The target is an SGNH/GDSL hydrolase family protein from Bacteroidota.

Target sequence: MSAGGKKILWVFAFLVVTFTGDRIGGALLESIVSQSQFRFSRLYRGEAGCDLLFMGNSRGLIFYQPYIEEKTGLQTCNLSYNAMPMSLATVLLEDYLDNNKAPRKLILDISMLDTRMDENLSTGFNCYTPYSARLRNFLKARFPKAYYGGRVSHLYRYNNEVFQRALFYWKKSDKDWLLDRVITPTLQERVKEEGPFLFNFTGEMLADLKAVVDTYQEKGVEVALVVNPYYPPFAKKIANLDELIAAIEKATGLTVHNYADSIAGTEGFGDYQHLNKTGSRQYLDLLIKDGILPISDSFGFSEGGEH

Starting binder sequence: MDIKEILKKLYNLLADYLKKNHPEFYKIFKSYYDTFMKNLEKILNGEYIDDKDPKFNEFLFFLFIIAPAIIFADL

Predicted structure:
Amino acid sequence: MSAGGKKILWVFAFLVVTFTGDRIGGALLESIVSQSQFRFSRLYRGEAGCDLLFMGNSRGLIFYQPYIEEKTGLQTCNLSYNAMPMSLATVLLEDYLDNNKAPRKLILDISMLDTRMDENLSTGFNCYTPYSARLRNFLKARFPKAYYGGRVSHLYRYNNEVFQRALFYWKKSDKDWLLDRVITPTLQERVKEEGPFLFNFTGEMLADLKAVVDTYQEKGVEVALVVNPYYPPFAKKIANLDELIAAIEKATGLTVHNYADSIAGTEGFGDYQHLNKTGSRQYLDLLIKDGILPISDSFGFSEGGEH
Amino acid sequence: MDIKEILKKLYNLLADYLKKNHPEFYKIFKSYYDTFMKNLEKILNGEYIDDKDPKFNEFLFFLFIIAPAIIFADL
Repeated sequence: MSAGGKKILWVFAFLVVTFTGDRIGGALLESIVSQSQFRFSRLYRGEAGCDLLFMGNSRGLIFYQPYIEEKTGLQTCNLSYNAMPMSLATVLLEDYLDNNKAPRKLILDISMLDTRMDENLSTGFNCYTPYSARLRNFLKARFPKAYYGGRVSHLYRYNNEVFQRALFYWKKSDKDWLLDRVITPTLQERVKEEGPFLFNFTGEMLADLKAVVDTYQEKGVEVALVVNPYYPPFAKKIANLDELIAAIEKATGLTVHNYADSIAGTEGFGDYQHLNKTGSRQYLDLLIKDGILPISDSFGFSEGGEH
Repeated sequence: MDIKEILKKLYNLLADYLKKNHPEFYKIFKSYYDTFMKNLEKILNGEYIDDKDPKFNEFLFFLFIIAPAIIFADL
């Protein structure tokens, strides 16, 4: 073999060693993701079946699963996540139906229809690309550097916040994300000086929402669209909420249930945009009272028996 | 199997070789390992590690790619 042939052979063998190392490391991290109790790991394992399915951004985390289950007797799954963009939510909700039995009802907080959501969160879902062709196609089209980087290096798939959450929930239940604080007097005074808050929503987000609604209704799933509560002085600063609601109602044909100012007590809020644990329970009681959250037939024992 | 024990065993195997044969790479590898193990405890306790802290992610690259490649190149 020529000296040039020996150099080429060593370069090739070196690349094989690095490729093998990457794939062994990647397989180890993939085993963590696939076995994690993180809500998205459970989704792809087919372990997220439920009666009541929830989706939203950070404002959807207030759908406190243990409390809802206690009060309704129904099983819940909450797929909400900080800064969840509507495009990724669409992929995840469609993947949900591919991997899990359809729920009775889907409840969506529509405040995620805003360009301020973190589109780059989607690149962290590279660690779930082994489990979904839809997710692979989505990342390939929208985030090709992240997608192809994860095709070349499997270790690269796990270099993100989403993997760190999967690792945290590896042996822990993924059910309780509520704030345990009260909005400070400083923030309460600062809201008076805030300029108007405007949703920046797009036709693409409306089309994505319509597609989800249509897909779930075709499966016989009831869909409820809600605006979860804001701290009331901040809710008054939302200048175009009616415009967003009207656009959603036109696109989907569904009524949006507007709870933006429904929880009055300051003690129920952790900040301008988020209920705390106390406020979440009050809100969920209201959703049950209004019939947005149904109660199991077995919980109906105390209804008037004359029907 | 415990992920910590697997990573510790792999680290020790490669680190013993690098300490003897490539002490400058060993110093870097040990720094990444020490930071990684500290950060792993933080993650398991619910803390986020900033993506700009390179030592968590770079340890895994060093462990599975760089250290094996250095050892292979000595052959």

Every structure and binding outcome described here is a computational prediction, not a measurement.

What happens when the starting binder takes I6R/L44A/P68A? The mutant is predicted to bind more weakly. In binder helix 1, I6 rests against target L28, whereas arginine finds no lasting partner. In helix 2, L44 contacts target L167 and makes a backbone hydrogen bond to K172, while alanine meets target F168 instead. Position 68 in helix 3 only grazes the target either way. The binder also shifts, plausibly because two hydrophobic supports are gone, though no single swap can be blamed.

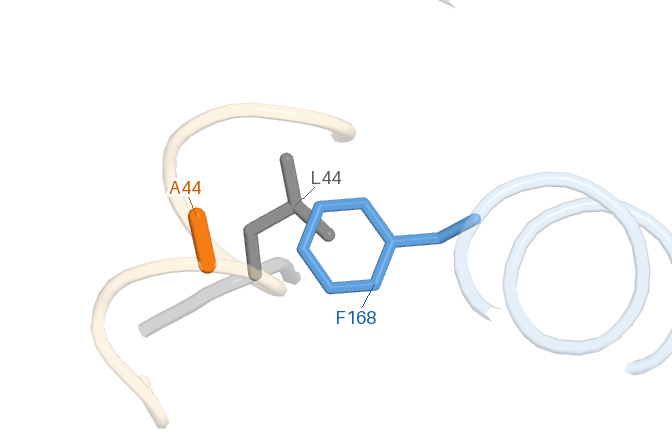
L44A near target F168, with the old binder laid onto the new pose, the old side chain in gray, the new in orange and the target residue in blue. In every panel, a dashed line is a polar contact in that particular model; the discussion ignores those that don't recur across predictions.

What does F72Y do in binder helix 3? It ranks about the same as the start, which remains the running best. Both rings lie against target W10, A13, F14 and V17, suggesting that this hydrophobic patch accommodates the added hydroxyl but gains nothing from it.

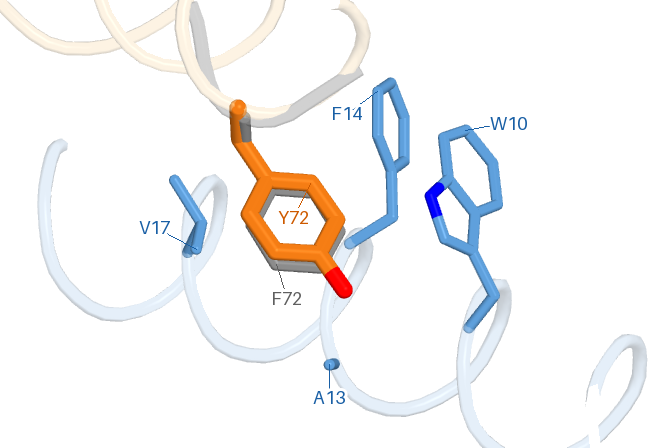
F72Y beside target W10, A13, F14 and V17.

How does I43N/F72Y fare? It is strongly disfavored by the calculation. In binder helix 2, I43 sits against target Q164 and L167. Asparagine hydrogen-bonds to the Q164 backbone and touches target F168, but leaves L167. Binder Y72 now keeps only target A13 and V17. Since F72Y alone is neutral, the likely culprit is I43N, by itself or in combination: a polar amide seems a poor substitute for a hydrophobic side chain here.

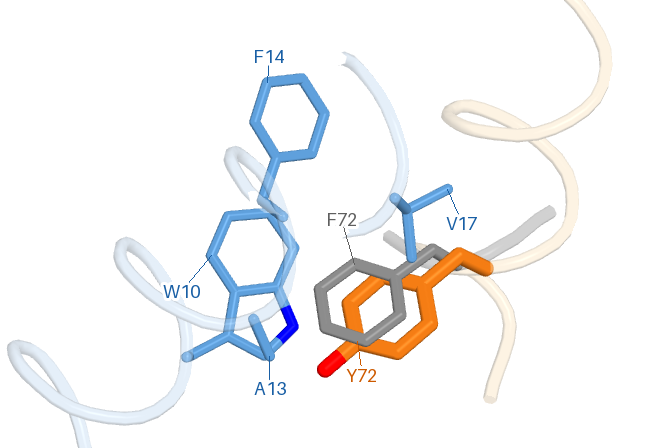
F72Y in the double mutant, with target W10, A13, F14 and V17.

What comes of Y48F, in the loop after binder helix 2? The swap is predicted to strengthen binding, and the mutant becomes the running best. Tyrosine contacts target E161 and R165 and hydrogen-bonds to the latter. Phenylalanine gives up that bond but keeps both neighbors and adds target Q164 and F168. Without a hydroxyl to satisfy, the ring may be freer to settle against this surface.

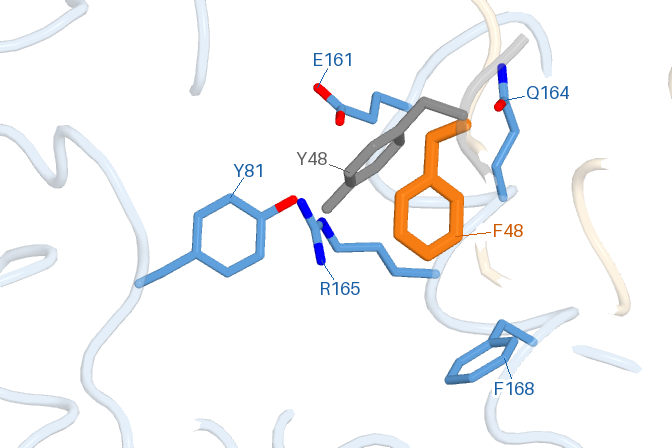
Y48F with target E161, Q164, R165 and F168.

With F48 in place, where does L7D/I43L/N57F stand? It ranks worse than the running best. Binder L7, in helix 1, brushes target L28, while aspartate makes no stable contact. L43 keeps isoleucine's partners. In helix 3, F57 trades a hydrogen bond to target N159 for packing against Y158, N159 and F163. Meanwhile binder F48 loses target Q164 and F168. That loss, or a charge near hydrophobic target L28, may outweigh the new aromatic contacts, but the effects cannot be separated.

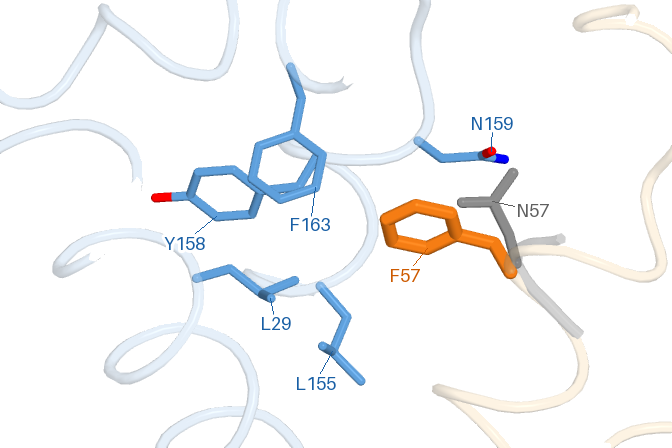
N57F among target L29, L155, Y158, N159 and F163.

What about D50P/D51T in the binder loop? The pair is computed to be favorable and joins F48 in the running best. D50 has no consistent partner, whereas proline leans on target E161. D51 contacts target N160 and bonds to the E161 backbone, while T51 uses its own backbone to bond to target Q164. Binder N57 loses its hydrogen bond to target N159. Proline may stiffen the loop, and removing negative charges near E161 may ease repulsion, but neither swap is tested alone.

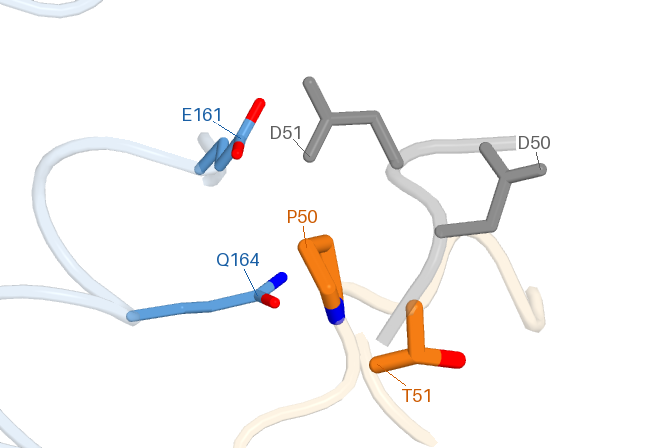
D50P/D51T near target E161 and Q164, with the old binder laid onto the new pose.

Does L7F in binder helix 1 change the prediction? The rank is essentially unchanged, and the running best stays. Where leucine only skims target L28, phenylalanine reaches both L28 and I32. Binder G46 also gains a backbone bond to target R165, but binder I3, L44 and F56 lose target L28, L167 and Q164, respectively. The gains and losses may simply cancel.

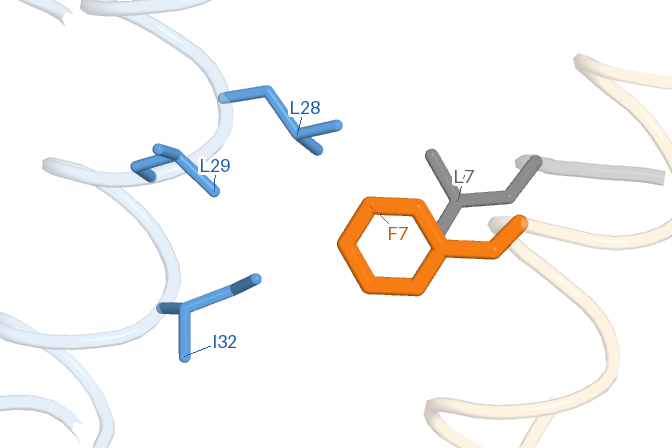
L7F beside target L28, L29 and I32.

How does F61Y in binder helix 3 compare? This mutant is expected to be a weaker binder. The ring stays against target L155 and gains a hydrogen bond to the backbone of target Y156, while binder I3 loses target L28. The contacts do not readily explain the drop, so an added hydrogen bond is no guarantee of a better rank.

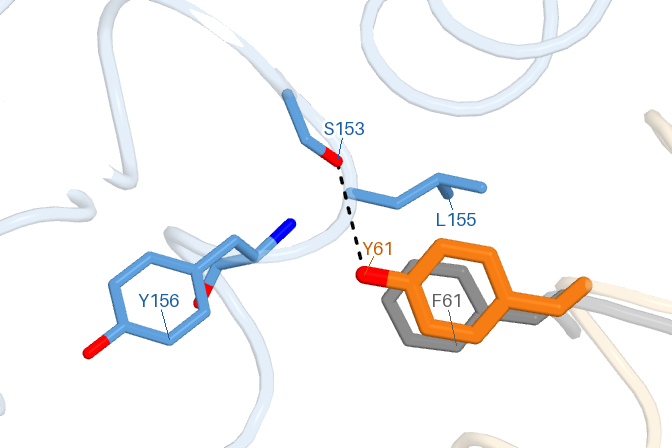
F61Y with target S153, L155 and Y156.

What follows from L44G/I65Y? The pair is predicted to weaken binding greatly. In binder helix 2, glycine gives up leucine's contact with target L167 and the backbone bond to K172, and scarcely reaches F168. In helix 3, Y65 keeps isoleucine's target partners T18, D22 and L155, adds G21, and hydrogen-bonds to D22 and S153. The binder shifts, bringing its I3 and F36 onto target L167, just as in the mutant containing L44A. This recurrence suggests that leucine helps hold the pose, although the bulky tyrosine may also do harm.

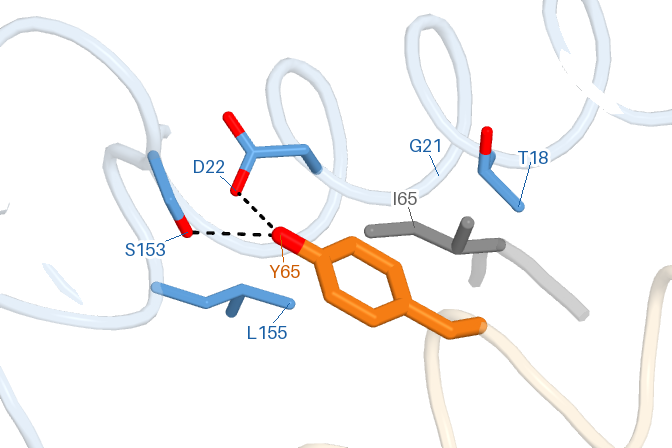
I65Y among target T18, G21, D22, S153 and L155.

Where does M1E/F56W land? It ranks far worse than the running best. At the binder's N-terminus, M1 lies against target W170, whereas glutamate makes only glancing contact with target K171. In helix 3, F56 contacts target Q164, but the larger tryptophan meets F163 instead. Losing the nonpolar contact with W170, the contact with Q164, or both could account for the fall.

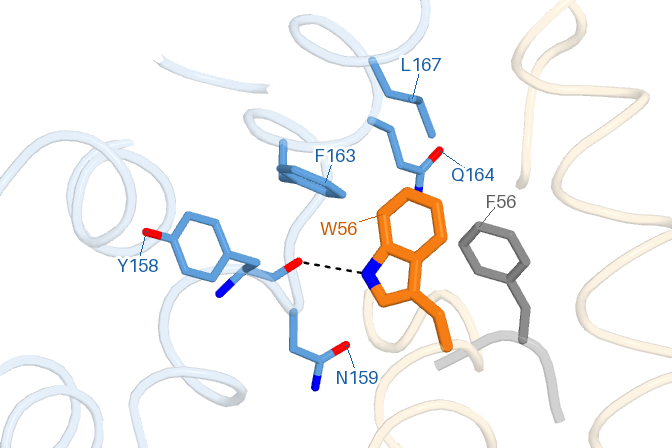
F56W near target Y158, N159, F163, Q164 and L167.

What is the effect of I49L in the binder loop? The calculation finds little difference, so the swap is not kept. Isoleucine lightly touches target Q164, while leucine settles against target F168. Binder N57 regains its bond to target N159, but binder L44 loses target L167. Contacts appear to be redistributed with no net benefit.

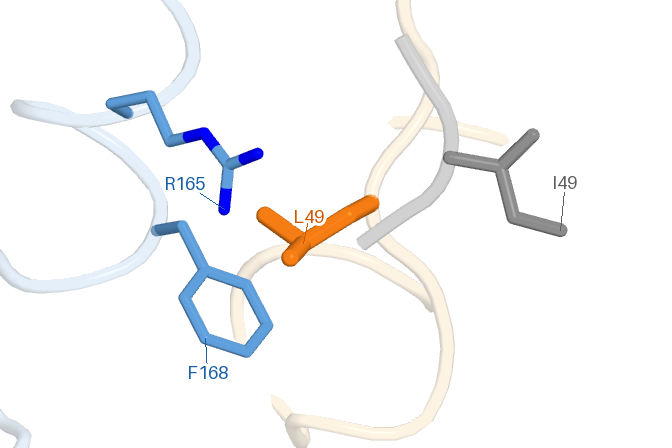
I49L beside target R165 and F168.

How does the calculation treat M1H/F56M? The pair is computed to be highly unfavorable. Binder H1 retains only a faint version of methionine's contact with target W170, and M56 has no dependable partner where phenylalanine meets target Q164. Both mutants that alter these two positions fare badly, which suggests that M1, F56 or both matter, without showing which.

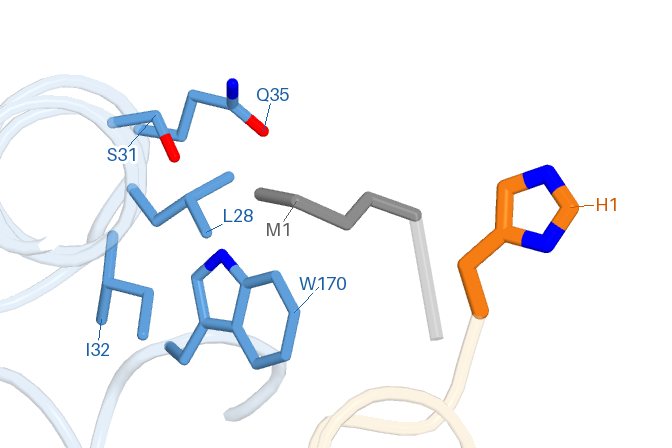
M1H with target L28, S31, I32, Q35 and W170.

What does G46M/F48R do in the binder loop? It is disfavored by the calculation. Methionine, like glycine, only skirts target F168 and K172. Arginine gives up the ring's contacts with target E161, Q164 and R165, and hardly reaches F168. The lost packing is the likelier cause, perhaps with repulsion from target R165, though the swaps are not separated.

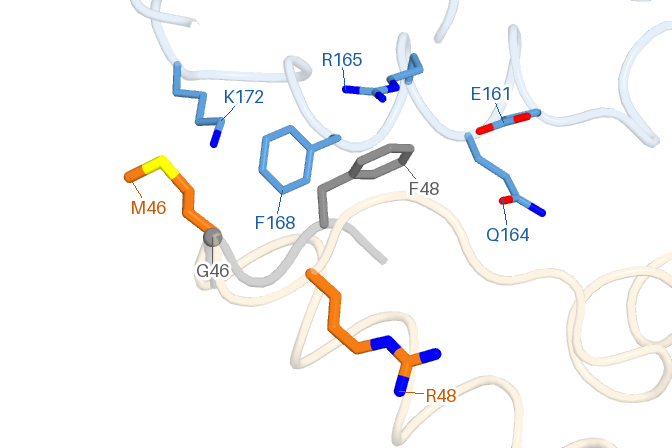
G46M/F48R near target E161, Q164, R165, F168 and K172.

What happens with L7F/I49P/F61Y? The mutant is expected to be a stronger binder and becomes the running best. Binder F7 again reaches target L28 and I32, and Y61 again contacts target L155 and bonds to the Y156 backbone. P49 gives up isoleucine's faint touch on target Q164, and binder I3 and L44 lose target L28 and L167, respectively. Alone, L7F is neutral and F61Y unfavorable, so the gain presumably involves I49P or an interplay among the swaps. Proline next to P50 might shape the loop, but the contacts do not settle the matter.

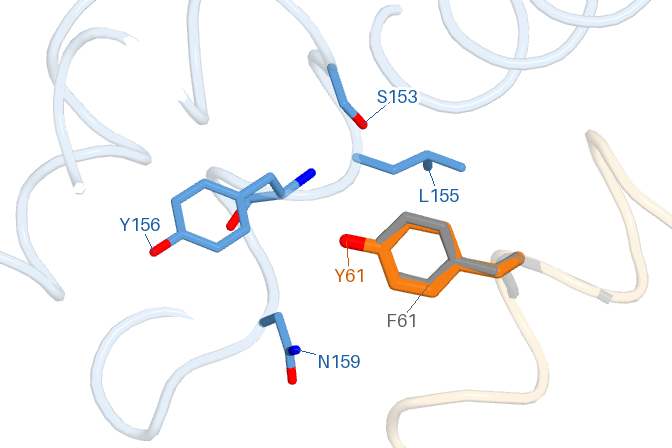
F61Y in the triple mutant, with target S153, L155, Y156 and N159.

The best design overall carries L7F/Y48F/I49P/D50P/D51T/F61Y. It ranks far better than the start, and its interface is predicted with confidence.

Final binder sequence: MDIKEIFKKLYNLLADYLKKNHPEFYKIFKSYYDTFMKNLEKILNGEFPPTKDPKFNEFLYFLFIIAPAIIFADL

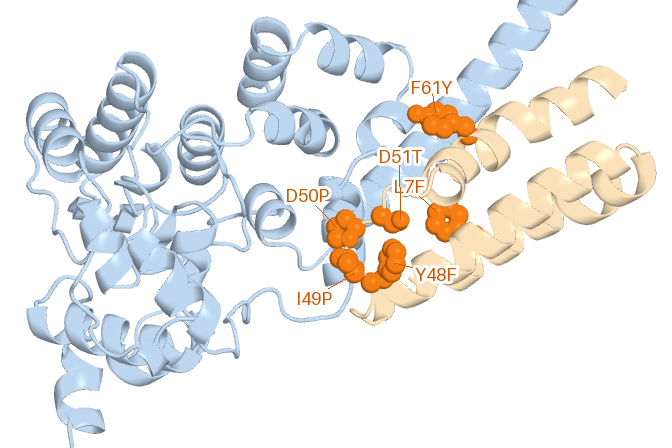
The whole final complex, with the target in pale blue, the binder in pale orange and side chains that differ from the start as orange spheres.

Against this target, the predictions favor a broad, mostly hydrophobic binder face. Near the binder's N-terminus, nonpolar M1, I3, I6 and F7 cover target L28, I32 and W170. In helix 2, aliphatic L40, I43 and L44 cover target L167, F168 and W170. In helix 3, F56 meets target Q164 and N57 meets N159, while aromatic residues at 61 and 64 join I65 around target L155. Binder position 72 takes phenylalanine or tyrosine against target W10, A13, F14 and V17. In the binder loop, the calculation prefers phenylalanine at 48 and the P50/T51 pair, with P49 favored in the company of F7 and Y61.

The predictions disfavor mutants that put charged or polar side chains at binder positions 6, 7, 43 or 48, shrink L44, or replace M1 and F56 together, although each of these warnings comes from combined swaps. They also give little reason to trade hydrophobic packing for an extra hydrogen bond.